# Reading a minibinder interface, change by change

The binder covers a mostly polar surface of its target: a glycine-rich loop, a neighbouring stretch of small polar residues, several positively charged side chains and a few greasy spots between them. The target is bacterial phosphoribosylglycinamide formyltransferase, an enzyme of purine synthesis, and the binder is a 67-residue minibinder. Every structure and outcome here is computed; nothing has been measured, and whether any of these designs really binds is unknown.

Target sequence: MASDDSSPKPLPIAVLLSGGGTTMLNLAKQIEAGTLNAQIKLVVASNDTSAAKGIERAEGLGLPCPVIRRKGHDDTAAFSQAIFDRVREAGCELVCLAGFLSLLSIPEDFEGRVMNIHPSLLPAFGGKGMHGRHVHEAVLNAGAKVSGCTVHIADNTYDTGPILVQKTCPVLPGDDADALAARVFEQECLAYPEAVAAFAEGRVKFHDGIAVVE

Starting binder sequence: EIDLDELFEETSKKAIKKLKELGYDTSDVDLSASYNDKKQRLSVSIKLDENGDYAYYEDDKLTLRKK

Modelled complex:
């Protein structure tokens, strides 16, 4: 009787960040716990000031974390080429955006292989100018009673691309943006690993531009 | 086209400078961005310590917030 499980090898992923890296930490925690069959092979930080904590966290995990700045490249395409060259060199099959603030020009060989998480229920409260705490402020100002997060395949624009996972949370009486953000983040910590696992297991299918997670 | 990452970094440097002038230890702060497209301005929230105290930097003004 063979005891060797033919489980798929861990999905090699890259994580891109511009800030504190709490999304990266969550993915790493799920991998360490054995609940996400992936391996972070590369972390890319877009700066070394506002991302200093994220870089420290990546280094504490023993992960390579080069800094690749948009400034210093002629355009988005050259910047993106520098990033995706490192991603290919590391053997990554999926790129996870984790608080990454720069636009990317996604190359053809990574179409459908870049994920992002947004702290609202897209298509609501998405698009240009909808980042971080401002998203939660917009939800509260609109009087919405339900919020949440969306993991989607990224394309070359803000917050567009096929939706993979959405998770909801209530907006409670007396919430401020910080309280709502924390509650949404709890759902982000469940949603992102779920989407990565679905990709790793070959369960993401596309039908007429819509993702169906089987 | 505005590079929000560059703006986040520039704003964070200003916020850290003001925190240092006020005597705060900035060696281990956790920073997050918020962008207001109507004002074309980025704000930075700075988690100062494990007690949940925050600083908020917007429009060259630093506001300290207690949890």
């Amino acid at each position: 009787m063979a005891s060797d499980d033919s489980s798929p090898k861990p999905l090699p992923i890259a994580v891109l960040l511009s800030g504190g890296g709490t999304t990266m930490l969550n993915l790493a925690k799920q991998i360490e716990a054995g609940t996400l069959n992936a391996q972070i092979k590369l972390v890319v930080a877009s700066n070394d000031t506002s991302a200093a904590k994220g870089i420290e966290r990546a280094e504490g995990l023993g992960l390579p974390c080069p800094v690749i700045r948009r400034k210093g490249h002629d355009d988005t395409a050259a910047f993106s080429q520098a990033i995706f060259d490192r991603v290919r060199e590391a053997g990554c099959e999926l790129v996870c955006l984790a608080g990454f603030l720069s636009l990317l020009s996604i190359p053809e060989d990574f179409e459908g292989r870049v994920m992002n998480i947004h702290p609202s229920l897209l298509p609501a409260f998405g698009g240009k100018g909808m980042h971080g705490r401002h998203v939660h402020e917009a939800v509260l100002n609109a009087g919405a009673k339900v919020s949440g997060c969306t993991v989607h395949i990224a394309d070359n624009t803000y917050d567009t691309g096929p939706i993979l996972v959405q998770k909801t949370c209530p907006v409670l009486p007396g919430d401020d943006a910080d309280a709502l953000a924390a509650r949404v983040f709890e759902q982000e910590c469940l949603a992102y690993p779920e989407a990565v696992a679905a990709f790793a297991e070959g369960r993401v299918k596309f039908h007429d531009g819509i993702a169906v997670v089987e | 086209e505005i590079d929000l990452d560059e703006l986040f970094e520039e704003t964070s440097k200003k916020a850290i400078k003001k925190l240092k002038e006020l005597g705060y230890d900035t060696s281990d702060v956790d920073l997050s961005a918020s962008y207001n497209d109507k004002k074309q301005r980025l704000s930075v929230s700075i988690k100062l310590d494990e007690n949940g105290d925050y600083a908020y930097y917007e429009d060259d003004k630093l506001t300290l917030r207690k949890k």

In the starting model, the binder's first helix lies along target residues S18, N47, T49, S50 and L101. Its first strand and the loops on either side reach K53, R57, G129 and R133. Each variant below changes two binder residues of the incumbent, the best design so far. A change is carried forward only if the variant replaces the incumbent.

## D37K with E58D

Binder residue D37 sits in a loop and rests against target G129. E58, on the third strand, has no steady contact with the target. What happens when D37 becomes lysine and E58 becomes the shorter acid aspartate?

Result: Computed binding goes down, and the incumbent stays. K37 still rests against G129 and D58 still touches nothing steadily, so the contacts alone don't explain the drop. One possible reason is that K37 brings positive charge close to the target's K128.

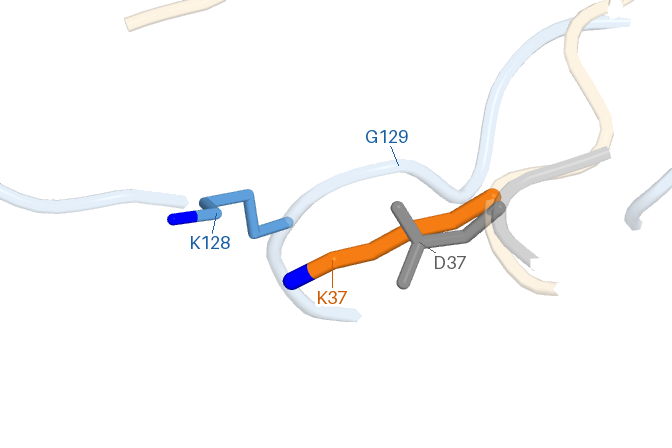
Close-up of D37K with target residues K128 and G129; the old side chain is gray, the new one orange and the target blue. Throughout, dashed lines are the polar contacts of just the one model drawn; the text follows the consensus of the predictions, so the two can differ.

## S34T with Y56W

S34, on the first strand, lies against target R133 and hydrogen-bonds through its side chain to the backbone of H134. Y56, on the third strand, makes only slight contact with R133. Can S34 take an extra methyl group while Y56 becomes the larger tryptophan?

Result: The pair is predicted to destabilize the complex by a large margin, and the incumbent stays. The model finds no reliable placement for this variant, so its contacts can't be read. Both changes add bulk, which may crowd the surface around R133, but the pair doesn't show which one matters.

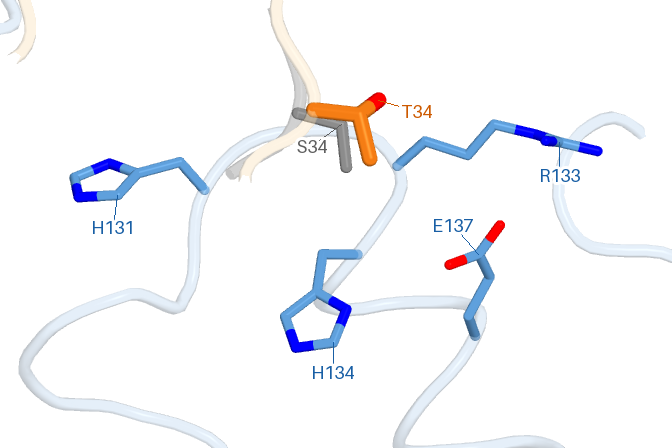
Close-up of S34T with target residues H131, R133, H134 and E137.

## E9K with A33L

E9, on the first helix, touches target N47 and T49, hydrogen-bonds to T49 and forms a salt bridge with R69, though it also lies near the acidic D48. A33, on the first strand, lightly touches L101, H131, G132 and R133. What if E9 reverses its charge and A33 grows into leucine?

Result: This is expected to hurt badly, and the incumbent stays. Again the model gives no trustworthy pose. A lysine at 9 can't form the salt bridge with R69 and would repel it instead, a likely cost, though A33L may share the blame.

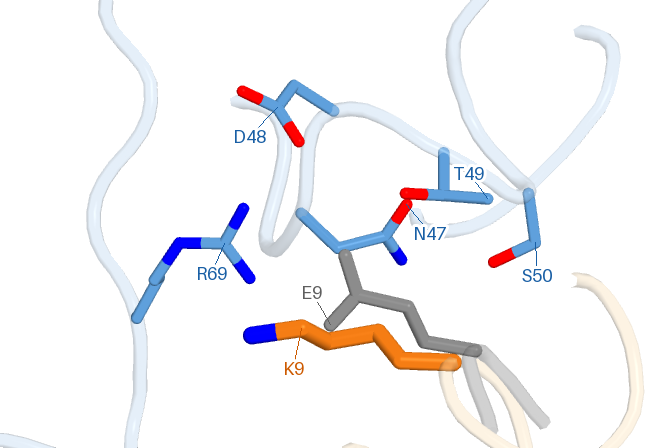
Close-up of E9K, laid onto the earlier design's pose, with target residues N47, D48, T49, S50 and R69.

## L4N with S12P

Both residues sit on the first helix. L4 rests against target H131, and S12 against S50. How does the design fare when L4 becomes polar asparagine and S12 becomes proline?

Result: Computed binding goes down sharply, and the incumbent stays. No dependable pose emerges. Proline fits poorly inside a helix, so S12P may disturb the segment that carries much of the interface; the loss of a greasy side chain at 4 could also contribute.

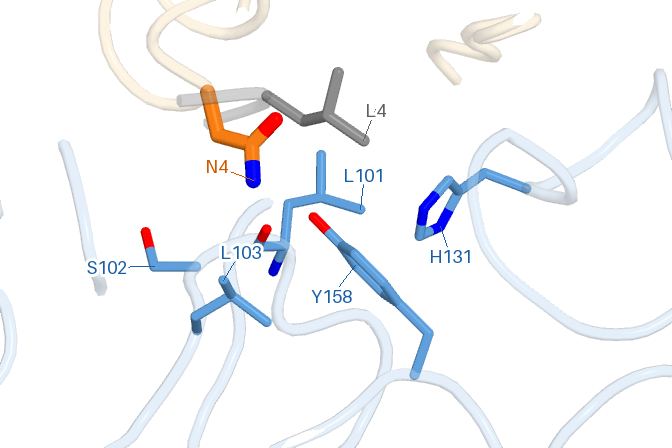
Close-up of L4N, laid onto the earlier design's pose, with target residues L101, S102, L103, H131 and Y158.

## V29A with Y35L

V29, in the loop before the first strand, makes slight contact with target K53. Y35, on that strand, covers G129 and H131. Does the interface need the valine's extra size, or the tyrosine's aromatic ring?

Result: Computed binding is essentially unchanged, so the incumbent stays. A29 keeps the slight contact with K53. L35 still covers G129 and pairs with H131 backbone to backbone. Elsewhere, D5 gains contact with N47 and D37 a backbone hydrogen bond with G129, while L4 loses H131 and L31 loses S50. A greasy side chain without a ring seems sufficient at 35.

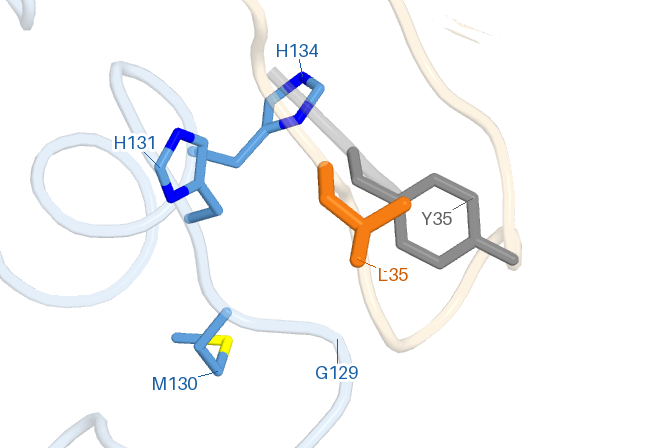
Close-up of Y35L with target residues G129, M130, H131 and H134.

## V29P with R65K

V29 is again the loop residue near target K53. R65, on the fourth strand, sits close to R133, positive beside positive. What do a proline at 29 and a lysine at 65 do?

Result: The pair is predicted to destabilize the complex, and the incumbent stays. K65 keeps the like-charge clash with R133, and P29 still only grazes K53. The variant even gains contacts, from S34 to G132, Y54 to D178 and E58 to H134, while L4 loses H131. These contacts don't account for the decline.

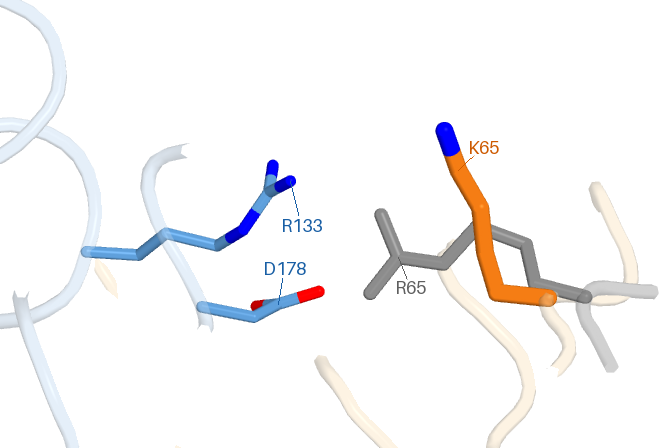
Close-up of R65K with target residues R133 and D178.

## D28N with S43G

D28, in the loop before the first strand, forms a salt bridge with target K53 but also sits near the acidic E56. S43, on the second strand, has no steady contact with the target. Is it worth giving up the charge at 28 while S43 becomes glycine?

Result: Computed binding goes up, and this variant becomes the new incumbent. N28 keeps a hydrogen bond to K53 without the negative charge facing E56, which may be why it does better. G43 still touches nothing steadily, though its share is untested. Nearby, F8 gains a backbone hydrogen bond to S50, S12 a hydrogen bond to S50, and L31 a backbone pairing with G20; S34 loses its bond to the backbone of H134.

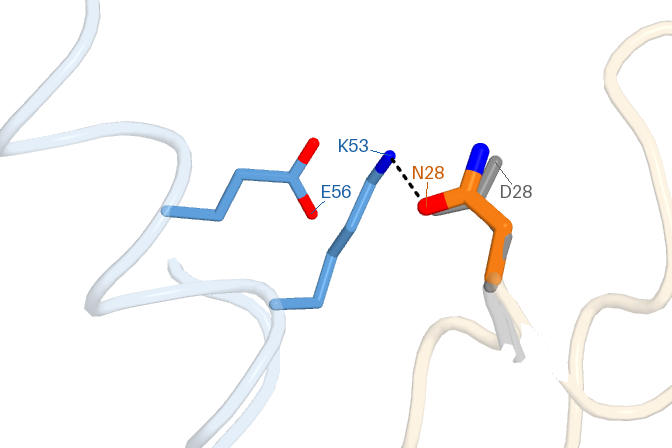
Close-up of D28N with target residues K53 and E56.

## S12N with A33F

In the new incumbent, S12 hydrogen-bonds to target S50, and A33 rests against L101. Can the helix take a longer polar side chain at 12 while the strand takes a large aromatic one at 33?

Result: The pair is expected to hurt severely, and the incumbent stays. N12 keeps its hydrogen bond to S50 and F33 still meets L101, but F8 loses S18, G19 and its backbone bond to S50. New contacts from N36 and R41, including a salt bridge between R41 and E137, don't compensate. The added bulk may push the helix out of place.

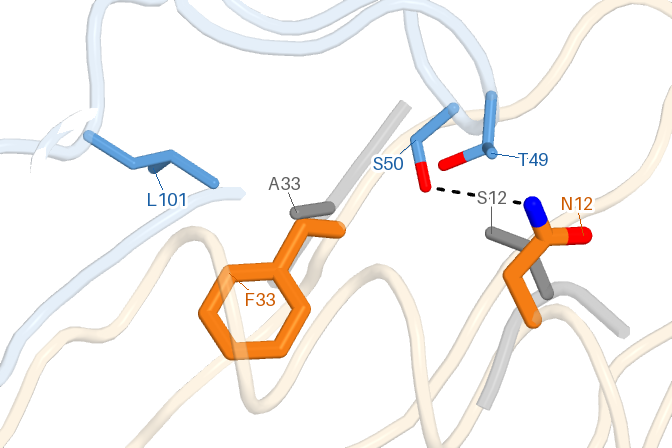
Close-up of A33F and S12N with target residues T49, S50 and L101.

## D30P with L31I

These neighbours sit on the first strand. D30 touches target K53 and forms a salt bridge with R57. L31 rests against S50 and pairs with G20 backbone to backbone. What follows when D30 becomes proline and L31 becomes isoleucine?

Result: Computed binding drops steeply, and the incumbent stays. The model offers no pose worth reading. P30 has no charge to offer K53 or R57, a likely cause. L31I is a milder change, but it isn't tested alone.

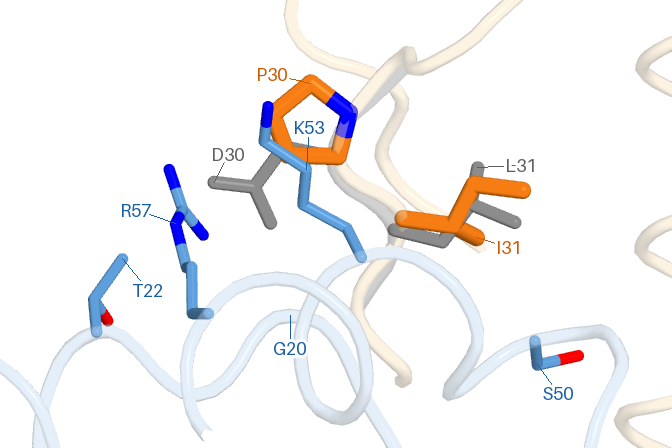
Close-up of D30P and L31I, laid onto the earlier design's pose, with target residues G20, T22, S50, K53 and R57.

## D5A with D37P

D5, on the first helix, hydrogen-bonds to target S18, S46 and N47. D37, in its loop, touches K128 and G129 and pairs with G129 backbone to backbone. What if both acids go, one to small alanine and the other to rigid proline?

Result: The pair is predicted to stabilize the complex, and it becomes the incumbent. A5 gives up the hydrogen bonds and rests against L101, while P37 touches K128 and M130. D3 gains a hydrogen bond to S102, L4 meets G129, and E6 bonds to the backbone of K71; F8, S12 and S34 each lose a hydrogen bond. Two new greasy contacts may outweigh the lost polar ones, but the changes aren't separated.

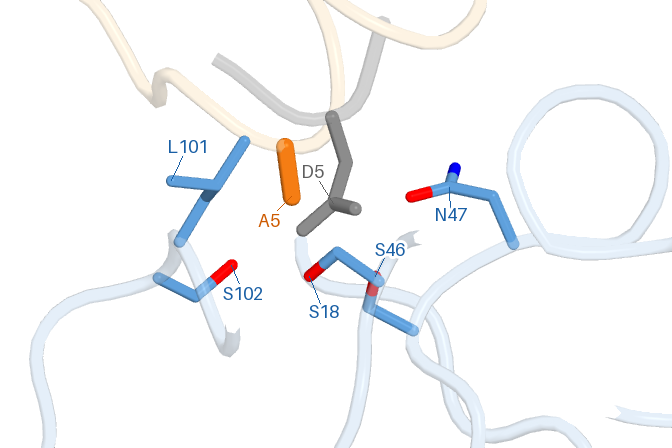
Close-up of D5A with target residues S18, S46, N47, L101 and S102.

## S12I with A33Q

In the current incumbent, S12 rests against target S50, and A33 lightly touches L101, H131, G132 and R133. How do a greasy side chain at 12 and a long polar one at 33 fare?

Result: Computed binding falls by a wide margin, and the incumbent stays. No reliable pose results. Both side chains are larger than the ones they replace, so crowding is a plausible cause, shared between them in unknown proportion.

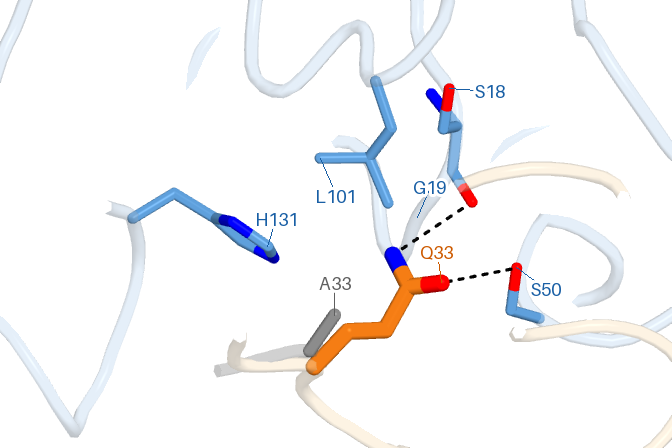
Close-up of A33Q with target residues S18, G19, S50, L101 and H131.

## D3Y with Y56Q

D3, in the loop before the first helix, touches target R70 and S102 and hydrogen-bonds to S102. Y56 rests against R133. What if D3 becomes a bulky aromatic and Y56 loses its ring?

Result: The variant is expected to hurt greatly, and the incumbent stays. Y3 finds no steady partner, and Q56 only skims R133. L4 also loses G129, and E9 loses its bonds to the backbones of T49 and S50. Removing the negative charge beside R70 is one likely reason.

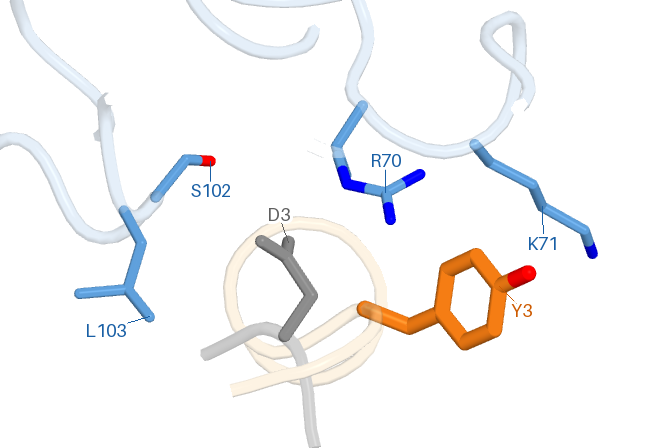
Close-up of D3Y with target residues R70, K71, S102 and L103.

## E1S with P37L

E1, at the start of the chain, has no steady contact with the target. P37 touches K128 and M130. Does the loop do as well with a flexible greasy residue as with proline?

Result: Computed binding goes down, and the incumbent stays. L37 keeps K128 but loses M130. S34 gains a hydrogen bond to the backbone of R133 yet loses G132, and L4 loses G129. Leucine's flexibility may hold the loop less firmly; S1 still touches nothing steadily.

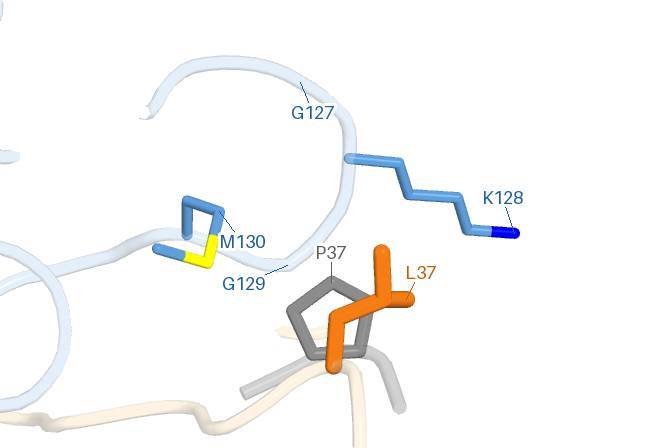
Close-up of P37L with target residues G127, K128, G129 and M130.

## E9H with N28I

E9 touches target N47 and T49 and hydrogen-bonds to T49 and S50, both side chains and backbone. N28 hydrogen-bonds to K53. What do histidine at 9 and greasy isoleucine at 28 change?

Result: The pair is predicted to destabilize the complex, and the incumbent stays. H9 still touches N47 and T49 but loses the hydrogen bonds, and I28 only brushes K53. E6 gains a salt bridge with R69, which isn't enough to compensate. Lost polar partnering at both positions fits the decline.

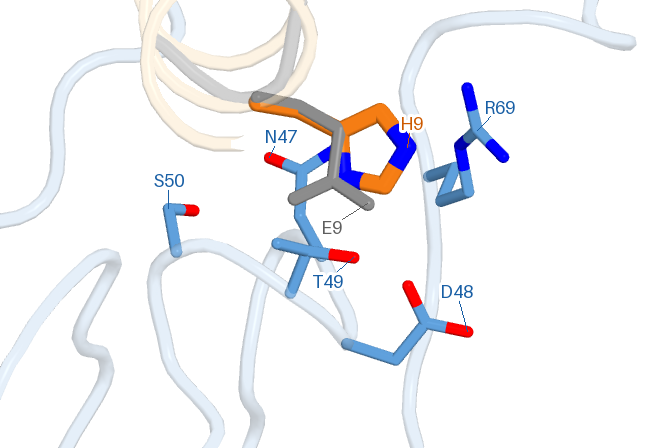
Close-up of E9H with target residues N47, D48, T49, S50 and R69.

## K13R with D30R

K13, on the first helix, rests against target T49. D30 touches K53 and forms a salt bridge with R57. What happens when K13 becomes arginine, keeping its charge, and D30 becomes arginine, reversing it?

Result: This is expected to hurt heavily, and the incumbent stays. The model reaches no firm pose. R30 would set positive charge against K53 and R57, the likeliest cause, though K13R isn't tested separately.

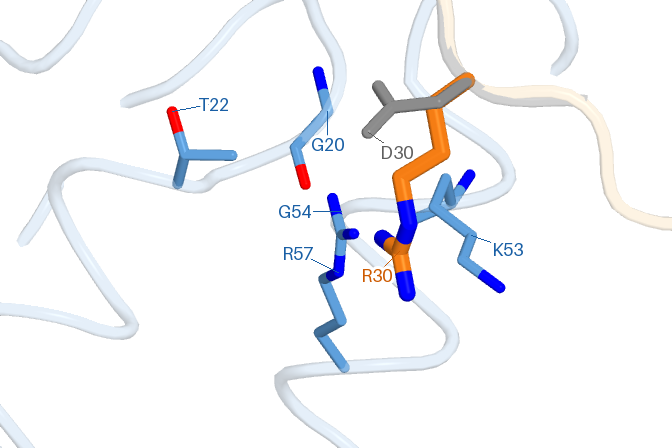
Close-up of D30R, laid onto the earlier design's pose, with target residues G20, T22, K53, G54 and R57.

## The best design

The best design overall is the incumbent carrying D28N, S43G, D5A and D37P. Its computed binding is far better than the starting design's, and its predicted interface is confident.

Final binder sequence: EIDLAELFEETSKKAIKKLKELGYDTSNVDLSASYNPKKQRLGVSIKLDENGDYAYYEDDKLTLRKK

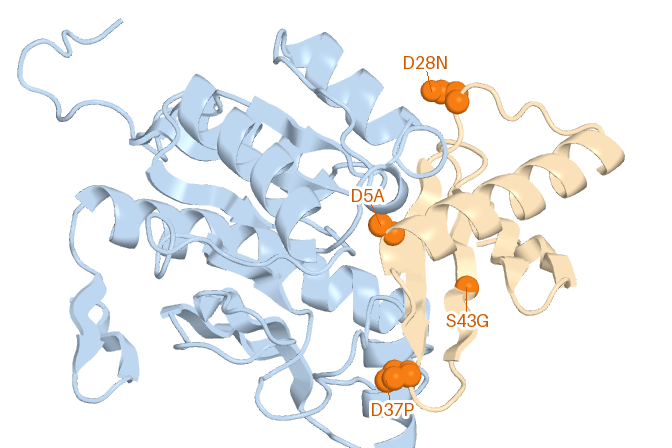
The whole final complex, with the target pale blue, the binder pale orange and the side chains that differ from the start as orange spheres.

## What this target wants from a binder

The predictions favor acids facing the target's positive patches: D3 by R70, E9 near R69 and the T49–S50 stretch, and D30 between K53 and R57. Every replacement tried at these positions lowers computed binding, though always alongside a second change.

Near K53, position 28 favors a polar, uncharged asparagine, which avoids the acidic E56; isoleucine there is part of a losing pair. Around L101 and G129, small or greasy side chains suit: A5, L4 and F8, with either tyrosine or leucine at 35. Position 37 favors proline over lysine or leucine, and over the original aspartate if D37P shares in its pair's gain.

Small residues look safest at 12, 33 and 34. Every larger side chain tried there belongs to a heavily losing pair, so the pattern is suggestive rather than proven. Y56 is also best left alone, on the same evidence. Avoid adding positive charge beside K53, R57, R69 or K128, and avoid proline in the first helix or at position 30.